Biochemist: Which surface of the target does this nanobody cover? The target is a CheW-like domain-containing protein from Carnobacteriaceae.

Target sequence: MQLIVFKLKEHFYGFETENIEEITTTLKETVIPQGPSWTKGLVNLRGQIMTLIDLEIVLNGSSTSKNIWYNNTIIVNREDNPVAFMVGKVIGVTDIDTDQIQMMNEEMNMLVSGYVFAYNEMVSIIELESILIEKEEVS

Starting nanobody: QLQLVESGGGLVQAGGSMRLSCAASGFIGNANMGWHRQAPGKQRELVAKILGRFTLYDDSVKGRFTISRDNTKNTVYLQMNSLKVEDTAVYYCAAETDYYGGGPEYWGQGTQVTVSS

Here is the predicted structure of the unmutated complex.
């Protein structure tokens, strides 16, 4: 599988690249009144409007630092439903042997399918589809 | 070992365009390739990266610079348009060969770009 690896505060995460459309810098949001806590707001990328999701809140439930950790935006588009994720620094794209993925034992991490070592770091692999389905049900 | 050689730098007027090339001695495939720059008295900073099929730009150059790759020539390009005096720097090509545990990063010798007002 191929992962895009990025930092989110002090931890390293990866998305599979299959549904990733674009990586860019920070985007300025328009706030959604009474939107979910995990939504930073709406962003306009070259005329296309999409939700900007605070991935730290999605994974860890809260964020104590406003925008200090936000460096890159990952655009995911599944079935013509694009969303944007706030992340820290994107480290790189790398090929991973699936035999090297260690499974998570903790049921509290339904959004994390496993981990692998890459870039001298333990990288937690995020289930993008699970995030997208969960947020569709709430929206 | 991978060797990188930059070319295409020189003197250009503000508002002008320039194209940098980085020839690699080996196949660059999906390697993380990038351009960095170092202005006098400043630290080296990222300008643009190719990460597999993705590109990433520094905010100061987004919309003006375009990074691209030609794998048949093992060459990475930086097309620089609407150049500003602030773009004056030595530009370095960089490559990361992407191994578990963070593969080594390779650098070229650099090429000078000077933008005059």
């Amino acid at each position: 599988m191929q992962l895009i690896v990025f930092k989110l505060k002090e931890h390293f995460y990866g998305f599979e690249t299959e549904n990733i459309e674009e990586i860019t810098t920070t985007l300025k949001e328009t706030v959604i009144p009474q939107g979910p806590s995990w939504t930073k707001g709406l962003v306009n990328l070259r005329g296309q409007i999409m939700t900007l999701i605070d991935l730290e809140i999605v994974l860890n439930g809260s964020s104590t630092s406003k925008n200090i950790w936000y460096n890159n935006t990952i655009i995911v588009n599944r079935e013509d439903n694009p969303v944007a994720f706030m992340v820290g620094k994107v480290i790189g794209v790398t090929d991973i042997d699936t035999d090297q993925i260690q499974m998570m034992n903790e049921e509290m991490n339904m959004l994390v399918s496993g981990y692998v070592f890459a870039y001298n770091e333990m990288v937690s692999i995020i289930e993008l589809e699970s995030i997208l389905i969960e947020k569709e049900e709430v929206s | 070992q991978l060797q990188l050689v930059e070319s295409g730098g020189g003197l250009v007027q503000a508002g002008g365009s320039m194209r940098l090339s980085c020839a690699a001695s080996g196949f660059i495939g999906n390697a993380n390739m990038g351009w960095h720059r170092q202005a006098p008295g400043k630290q080296r900073e990222l300008v643009a990266k190719i990460l597999g099929r993705f590109t990433l730009y520094d905010d100061s150059v987004k919309g003006r610079f375009t990074i691209s790759r030609d794998n048949t020539k093992n060459t990475v390009y930086l097309q620089m348009n609407s150049l500003k005096v602030e773009d004056t720097a030595v530009y370095y090509c960089a490559a990361e060969t992407d191994y578990y545990g963070g593969g080594p990063e390779y650098w070229g010798q650099g090429t000078q770009v000077t933008v005059s007002s």

Structural biologist: It covers a patch of strands and neighbouring loops. Numbering each chain sequentially, the binder's CDR2 lays F54 across target T17, I20, E21, I23 and V93, with L51 on V93 and L56 on T24, while R53 hydrogen-bonds to the backbone of T17 and I20. Binder N32, in CDR1, hydrogen-bonds to target Y119, and framework residues D59 and K62 bond to target T25 and T24, respectively. All these structures, and the outcomes that follow, are predicted rather than measured.

Biochemist: What does the first candidate, L56S in CDR2, do?

Structural biologist: Predicted affinity falls sharply. Leucine rests against target T24, and with serine the binder has no reliable placement. A small polar side chain probably cannot replace leucine's nonpolar cover of that strand.

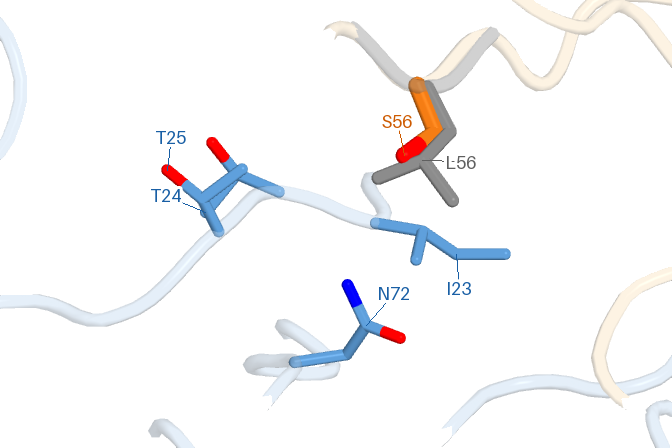
L56S overlaid on the earlier pose near target I23, T24 and T25, with the old side chain gray, the new one orange and target residues blue. In every panel, a dashed line is a polar contact in that particular model; the discussion ignores those that don't recur across predictions.

Biochemist: What about N30Y in CDR1 with R53A?

Structural biologist: The pair is predicted to be very harmful. Binder N30 only grazes target Q2, but R53 donates hydrogen bonds to the target backbone, which alanine's side chain cannot do. No convincing complex emerges, and this candidate alone cannot divide the blame.

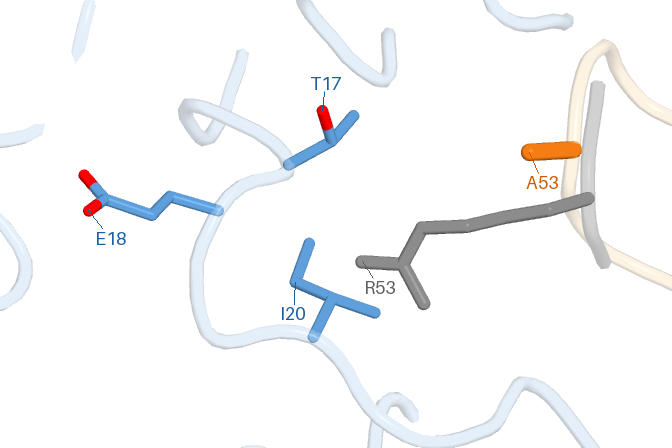
R53A beside target T17, E18 and I20.

Biochemist: And F54R with G101A in CDR3?

Structural biologist: They are predicted to destabilize the complex greatly, leaving its arrangement uncertain. Binder G101 merely brushes target Y119, whereas the F54 ring lies on a largely hydrophobic patch that includes I20, I23 and V93. A charge there is the likelier problem, though neither mutation appears alone.

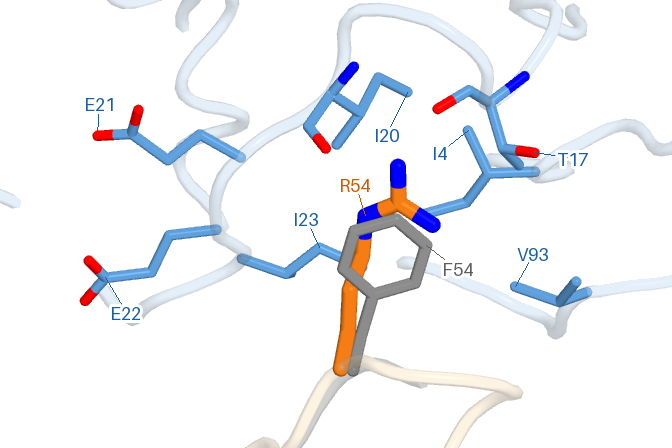
F54R overlaid on the earlier pose, among target T17, I20, E21, I23 and V93.

Biochemist: How do G52E and R53H fare together?

Structural biologist: Predicted affinity drops steeply, and the binder finds no clear position. Its G52 lightly touches target V93, where glutamate would add bulk and charge. Histidine is shorter than arginine and may not reach the backbone of target T17 and I20. Either could be responsible.

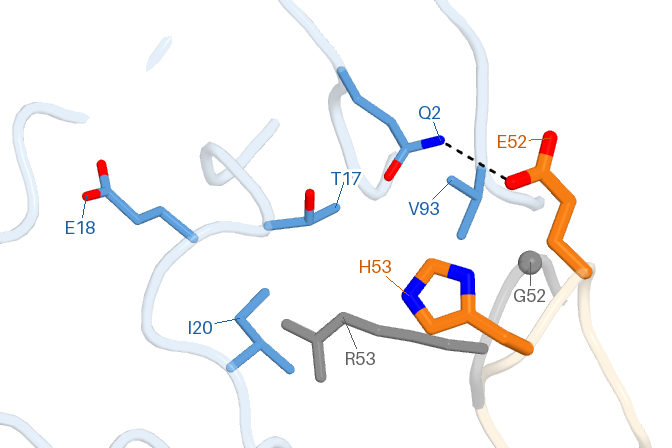
G52E and R53H with target Q2, T17, I20 and V93.

Biochemist: What does N30Y do by itself?

Structural biologist: It is predicted to be harmful, though less so than with R53A, suggesting that losing the arginine carries its own cost. The tyrosine variant cannot be placed reliably, and the faint original contact with target Q2 doesn't explain why.

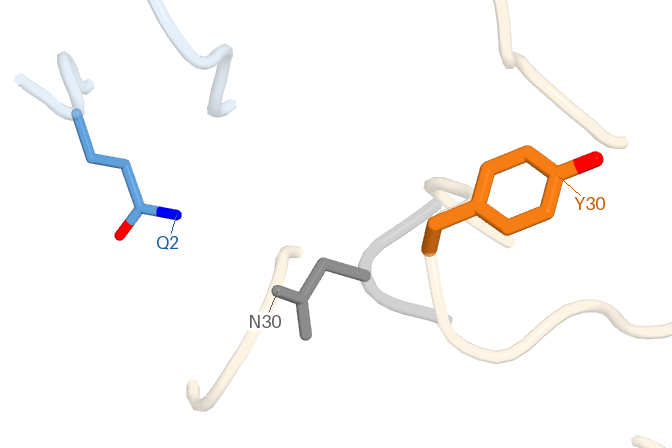
N30Y near target Q2.

Biochemist: And R53G with G101N?

Structural biologist: This pair is predicted to destabilize the complex, and its geometry is unresolved. Glycine removes the side chain that bonds to the backbone of target T17 and I20, while asparagine adds one near target Y119. The contacts don't say why the loss is milder than in the other R53 candidates.

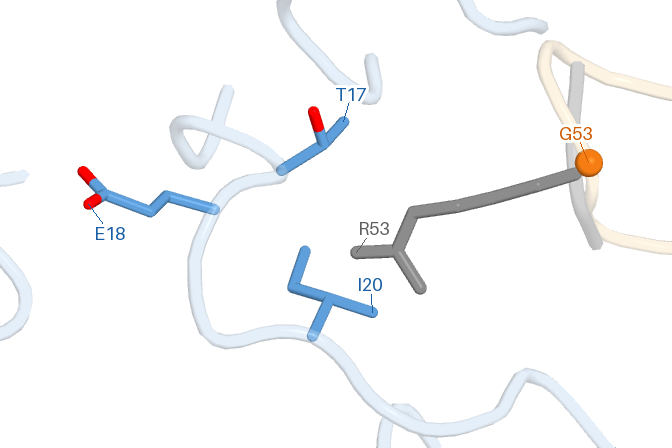
R53G next to target T17, E18 and I20.

Biochemist: What happens with E96L and G102R, both in CDR3?

Structural biologist: Predicted affinity rises, and this candidate replaces the start as the running best. Binder E96 hardly reaches target I91, whereas L96 packs against target Y119. R102, like the glycine before it, makes no lasting contact. Elsewhere, binder N32 gains packing on target G92 and a hydrogen bond to the V93 backbone, and binder K49 bonds to the backbone of target V90. Leucine against an aromatic ring is a plausible cause, but the two mutations aren't separated here.

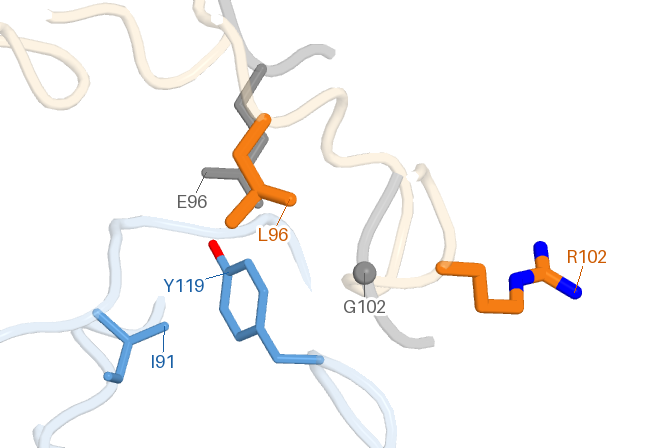
E96L and G102R with target I91 and Y119.

Biochemist: On that background, what does D98N do?

Structural biologist: It is predicted to be very harmful, with no dependable binding mode. Binder D98 only skims target Y119, so its contacts don't account for this. Asparagine is about the same size, which hints that aspartate's charge or hydrogen-bonding pattern matters, perhaps for shaping CDR3.

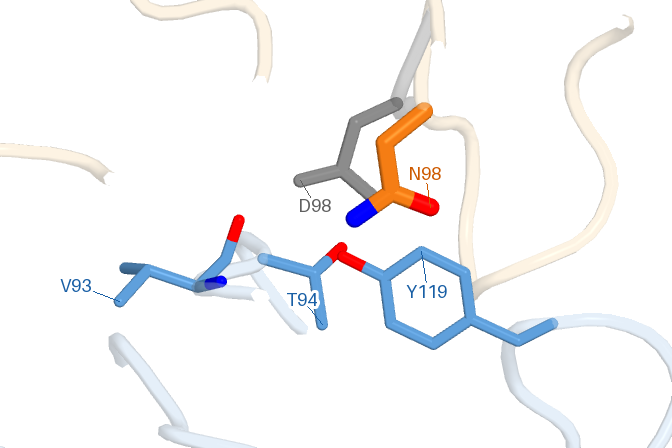
D98N overlaid on the earlier pose, near target V93, T94 and Y119.

Biochemist: What about G52V?

Structural biologist: Predicted affinity falls a long way, and the binder loses its defined position. Glycine just touches target V93. A branched side chain may crowd that spot, or CDR2 may need a backbone shape that glycine adopts more easily.

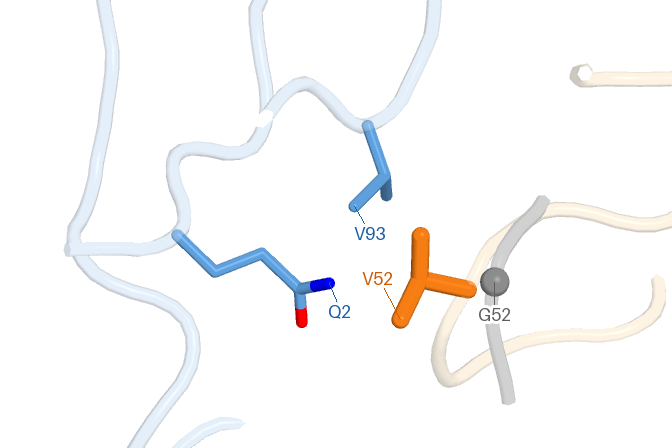
G52V overlaid on the earlier pose, beside target Q2 and V93.

Biochemist: And G52S at the same position?

Structural biologist: That too is predicted to destabilize the complex severely, again without a trustworthy placement. Even a small polar side chain fares badly beside target V93, so I infer a preference for glycine itself.

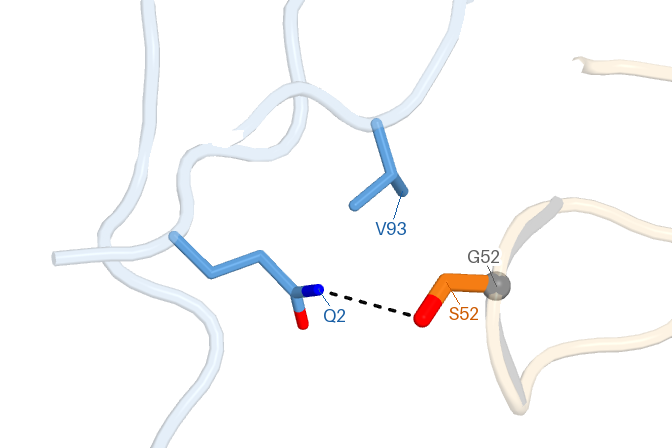
G52S beside target Q2 and V93.

Biochemist: How does T55F with L96V compare?

Structural biologist: The pair is predicted to be harmless but no better, so it isn't carried forward. Binder position 55 only grazes target I23 with either side chain, and valine keeps leucine's packing on target Y119. Binder F54 picks up contact with target E21, while K49 loses its bond to the target V90 backbone. Position 96 seems to accept either aliphatic residue.

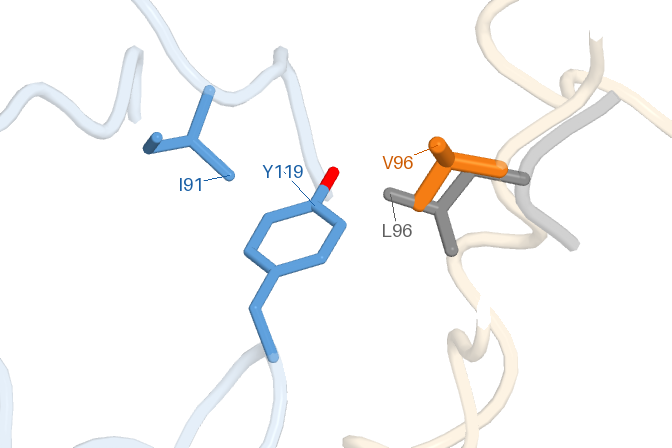
L96V with target I91 and Y119.

Biochemist: What does L56S do in the current running best?

Structural biologist: Once more, predicted affinity falls steeply. Leucine here lies against both I23 and T24 of the target, and the serine variant settles nowhere convincingly. The CDR3 mutations apparently cannot make up for losing that packing.

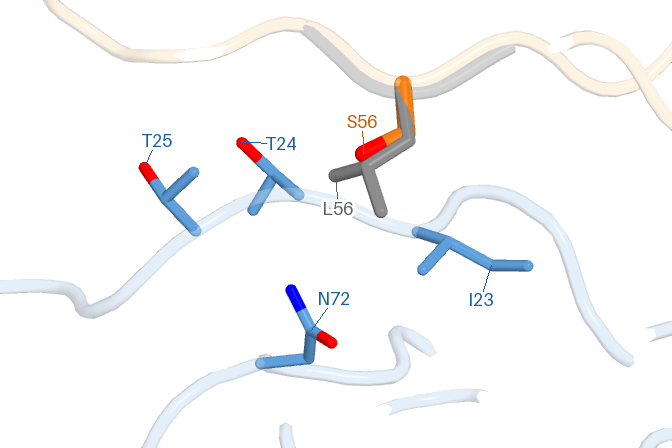
L56S overlaid on the running best's pose, near target I23, T24, T25 and N72.

Biochemist: And L56Y with Y100H?

Structural biologist: Together they are predicted to be very harmful. Binder L56 covers target I23 and T24, while Y100 packs against target D95, I96 and Q100 and hydrogen-bonds to the D97 backbone. The new contacts are too uncertain to read. Tyrosine may be too bulky at 56, or histidine may suit 100 poorly.

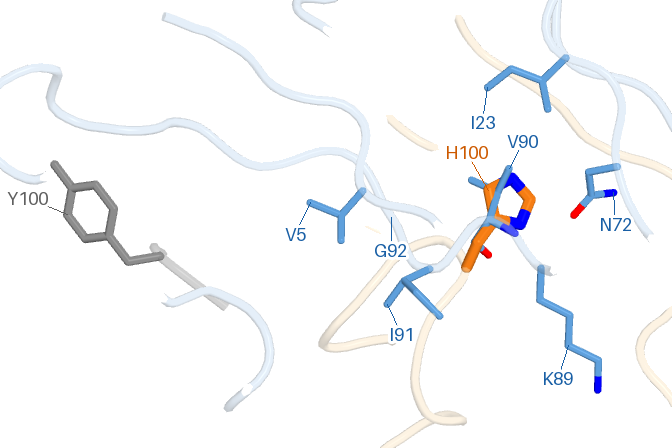
Y100H overlaid on the earlier pose, with target residues including K89, V90, I91 and G92.

Biochemist: What comes of G103A in CDR3?

Structural biologist: It is predicted to stabilize the complex greatly, and this becomes the running best. Glycine has no steady contact, but alanine packs on target Y119 and its backbone hydrogen-bonds to target N120. Binder D98 also gains packing on target A118 and a bond to the Y119 backbone, although binder L51 loses contact with target G92. The methyl group probably adds nonpolar contact while steadying CDR3 against this loop.

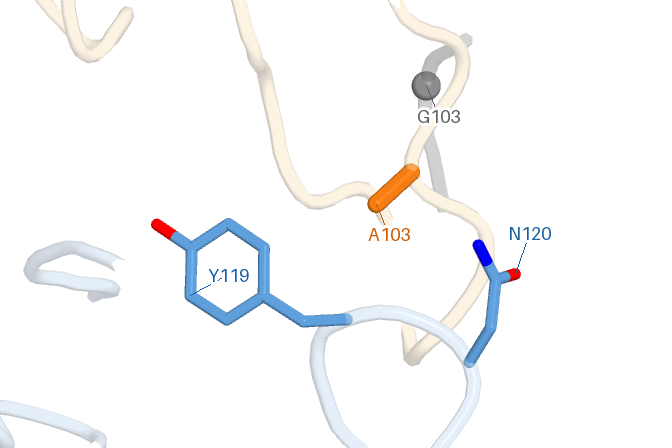
G103A with target Y119 and N120.

Biochemist: From there, what does Y100G do?

Structural biologist: Predicted affinity is about unchanged, and the running best stays. In this background binder Y100 packs only on target Q100, and glycine trades that for a faint touch on target F117. The ring appears dispensable here. That casts suspicion on L56Y in the earlier pair, although both the background and the replacement differ.

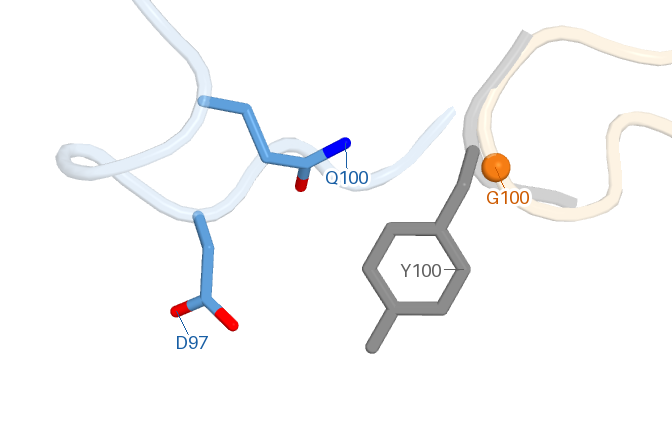
Binder Y100G near target D97 and Q100.

Biochemist: What about G52S with R102G?

Structural biologist: The combination is predicted to be very harmful. Serine does add contacts, hydrogen-bonding to target Q2 and packing on V93, while position 102 swaps a slight touch on target N120 for one on K89. But binder D98 loses its packing on target T94, Y100 leaves target Q100, and G101 loses its backbone bond with target N120. The earlier G52S result makes serine a suspect, though glycine at 102 may also loosen CDR3. New local contacts can come with losses elsewhere.

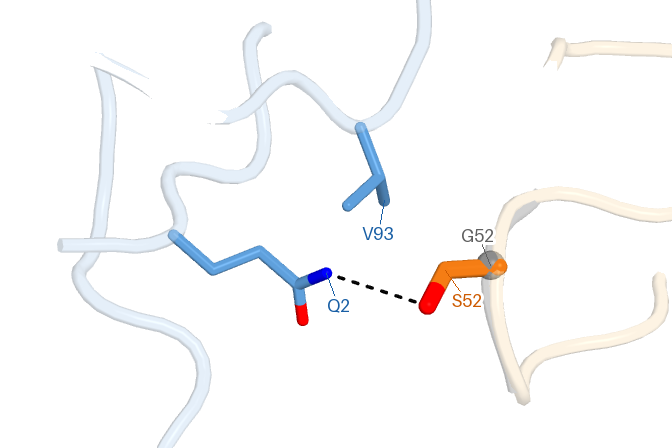
G52S with target Q2 and V93.

Biochemist: And Y100Q?

Structural biologist: It is predicted to be harmless, with no real gain, and isn't kept. Where tyrosine packs on the target's Q100, the binder's new glutamine only brushes that residue and F117. As with glycine, this suggests the packing contributes little.

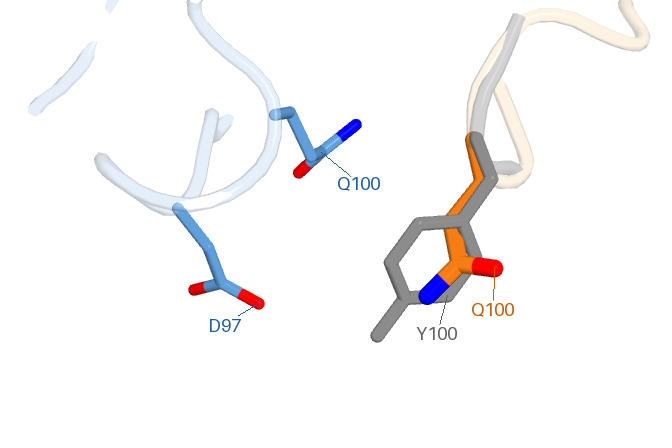
Binder Y100Q near target D97 and Q100.

Biochemist: Which design is the best overall?

Structural biologist: The one carrying E96L, G102R and G103A. Its predicted affinity is far above that of the start, and its interface is modelled with confidence.

Final nanobody: QLQLVESGGGLVQAGGSMRLSCAASGFIGNANMGWHRQAPGKQRELVAKILGRFTLYDDSVKGRFTISRDNTKNTVYLQMNSLKVEDTAVYYCAALTDYYGRAPEYWGQGTQVTVSS

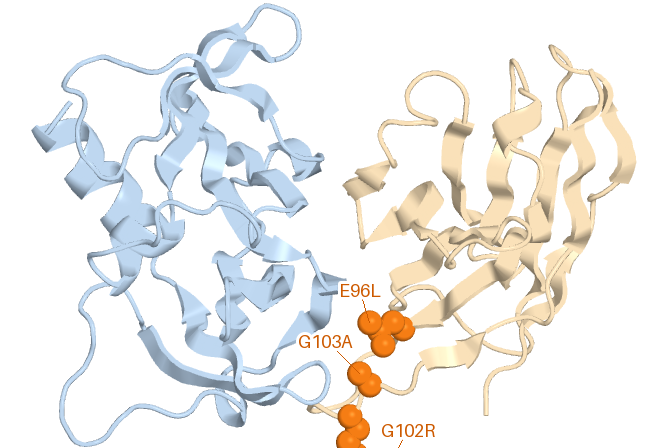
The whole final complex, with the target pale blue, the binder pale orange and the side chains from E96L, G102R and G103A as orange spheres.

Biochemist: So what does this target want from a binder?

Structural biologist: The predictions favor two anchoring regions. In the first, CDR2 covers target I20, I23, T24 and V93 with hydrophobic side chains, namely L51, F54 and L56. It keeps glycine at 52 and a long hydrogen-bond donor, R53, for the backbone of target T17 and I20. Single mutations support G52 and L56, while the case for R53 and F54 rests on pairs. Binder N32, K49, D59 and K62 add hydrogen bonds nearby, though, like L51, they are never varied.

In the second, CDR3 fits around target Y119 and N120. There the predictions favor an aliphatic residue at binder position 96, alanine at 103, and aspartate at 98, which bonds to target T94 and the Y119 backbone. Binder position 55 appears to tolerate phenylalanine, and 100 accepts glycine or glutamine with A103 present. The predictions argue against any side chain tried at 52, serine at 56, asparagine at 98 and tyrosine at 30, and less certainly against shortening R53 or placing a charge at 54.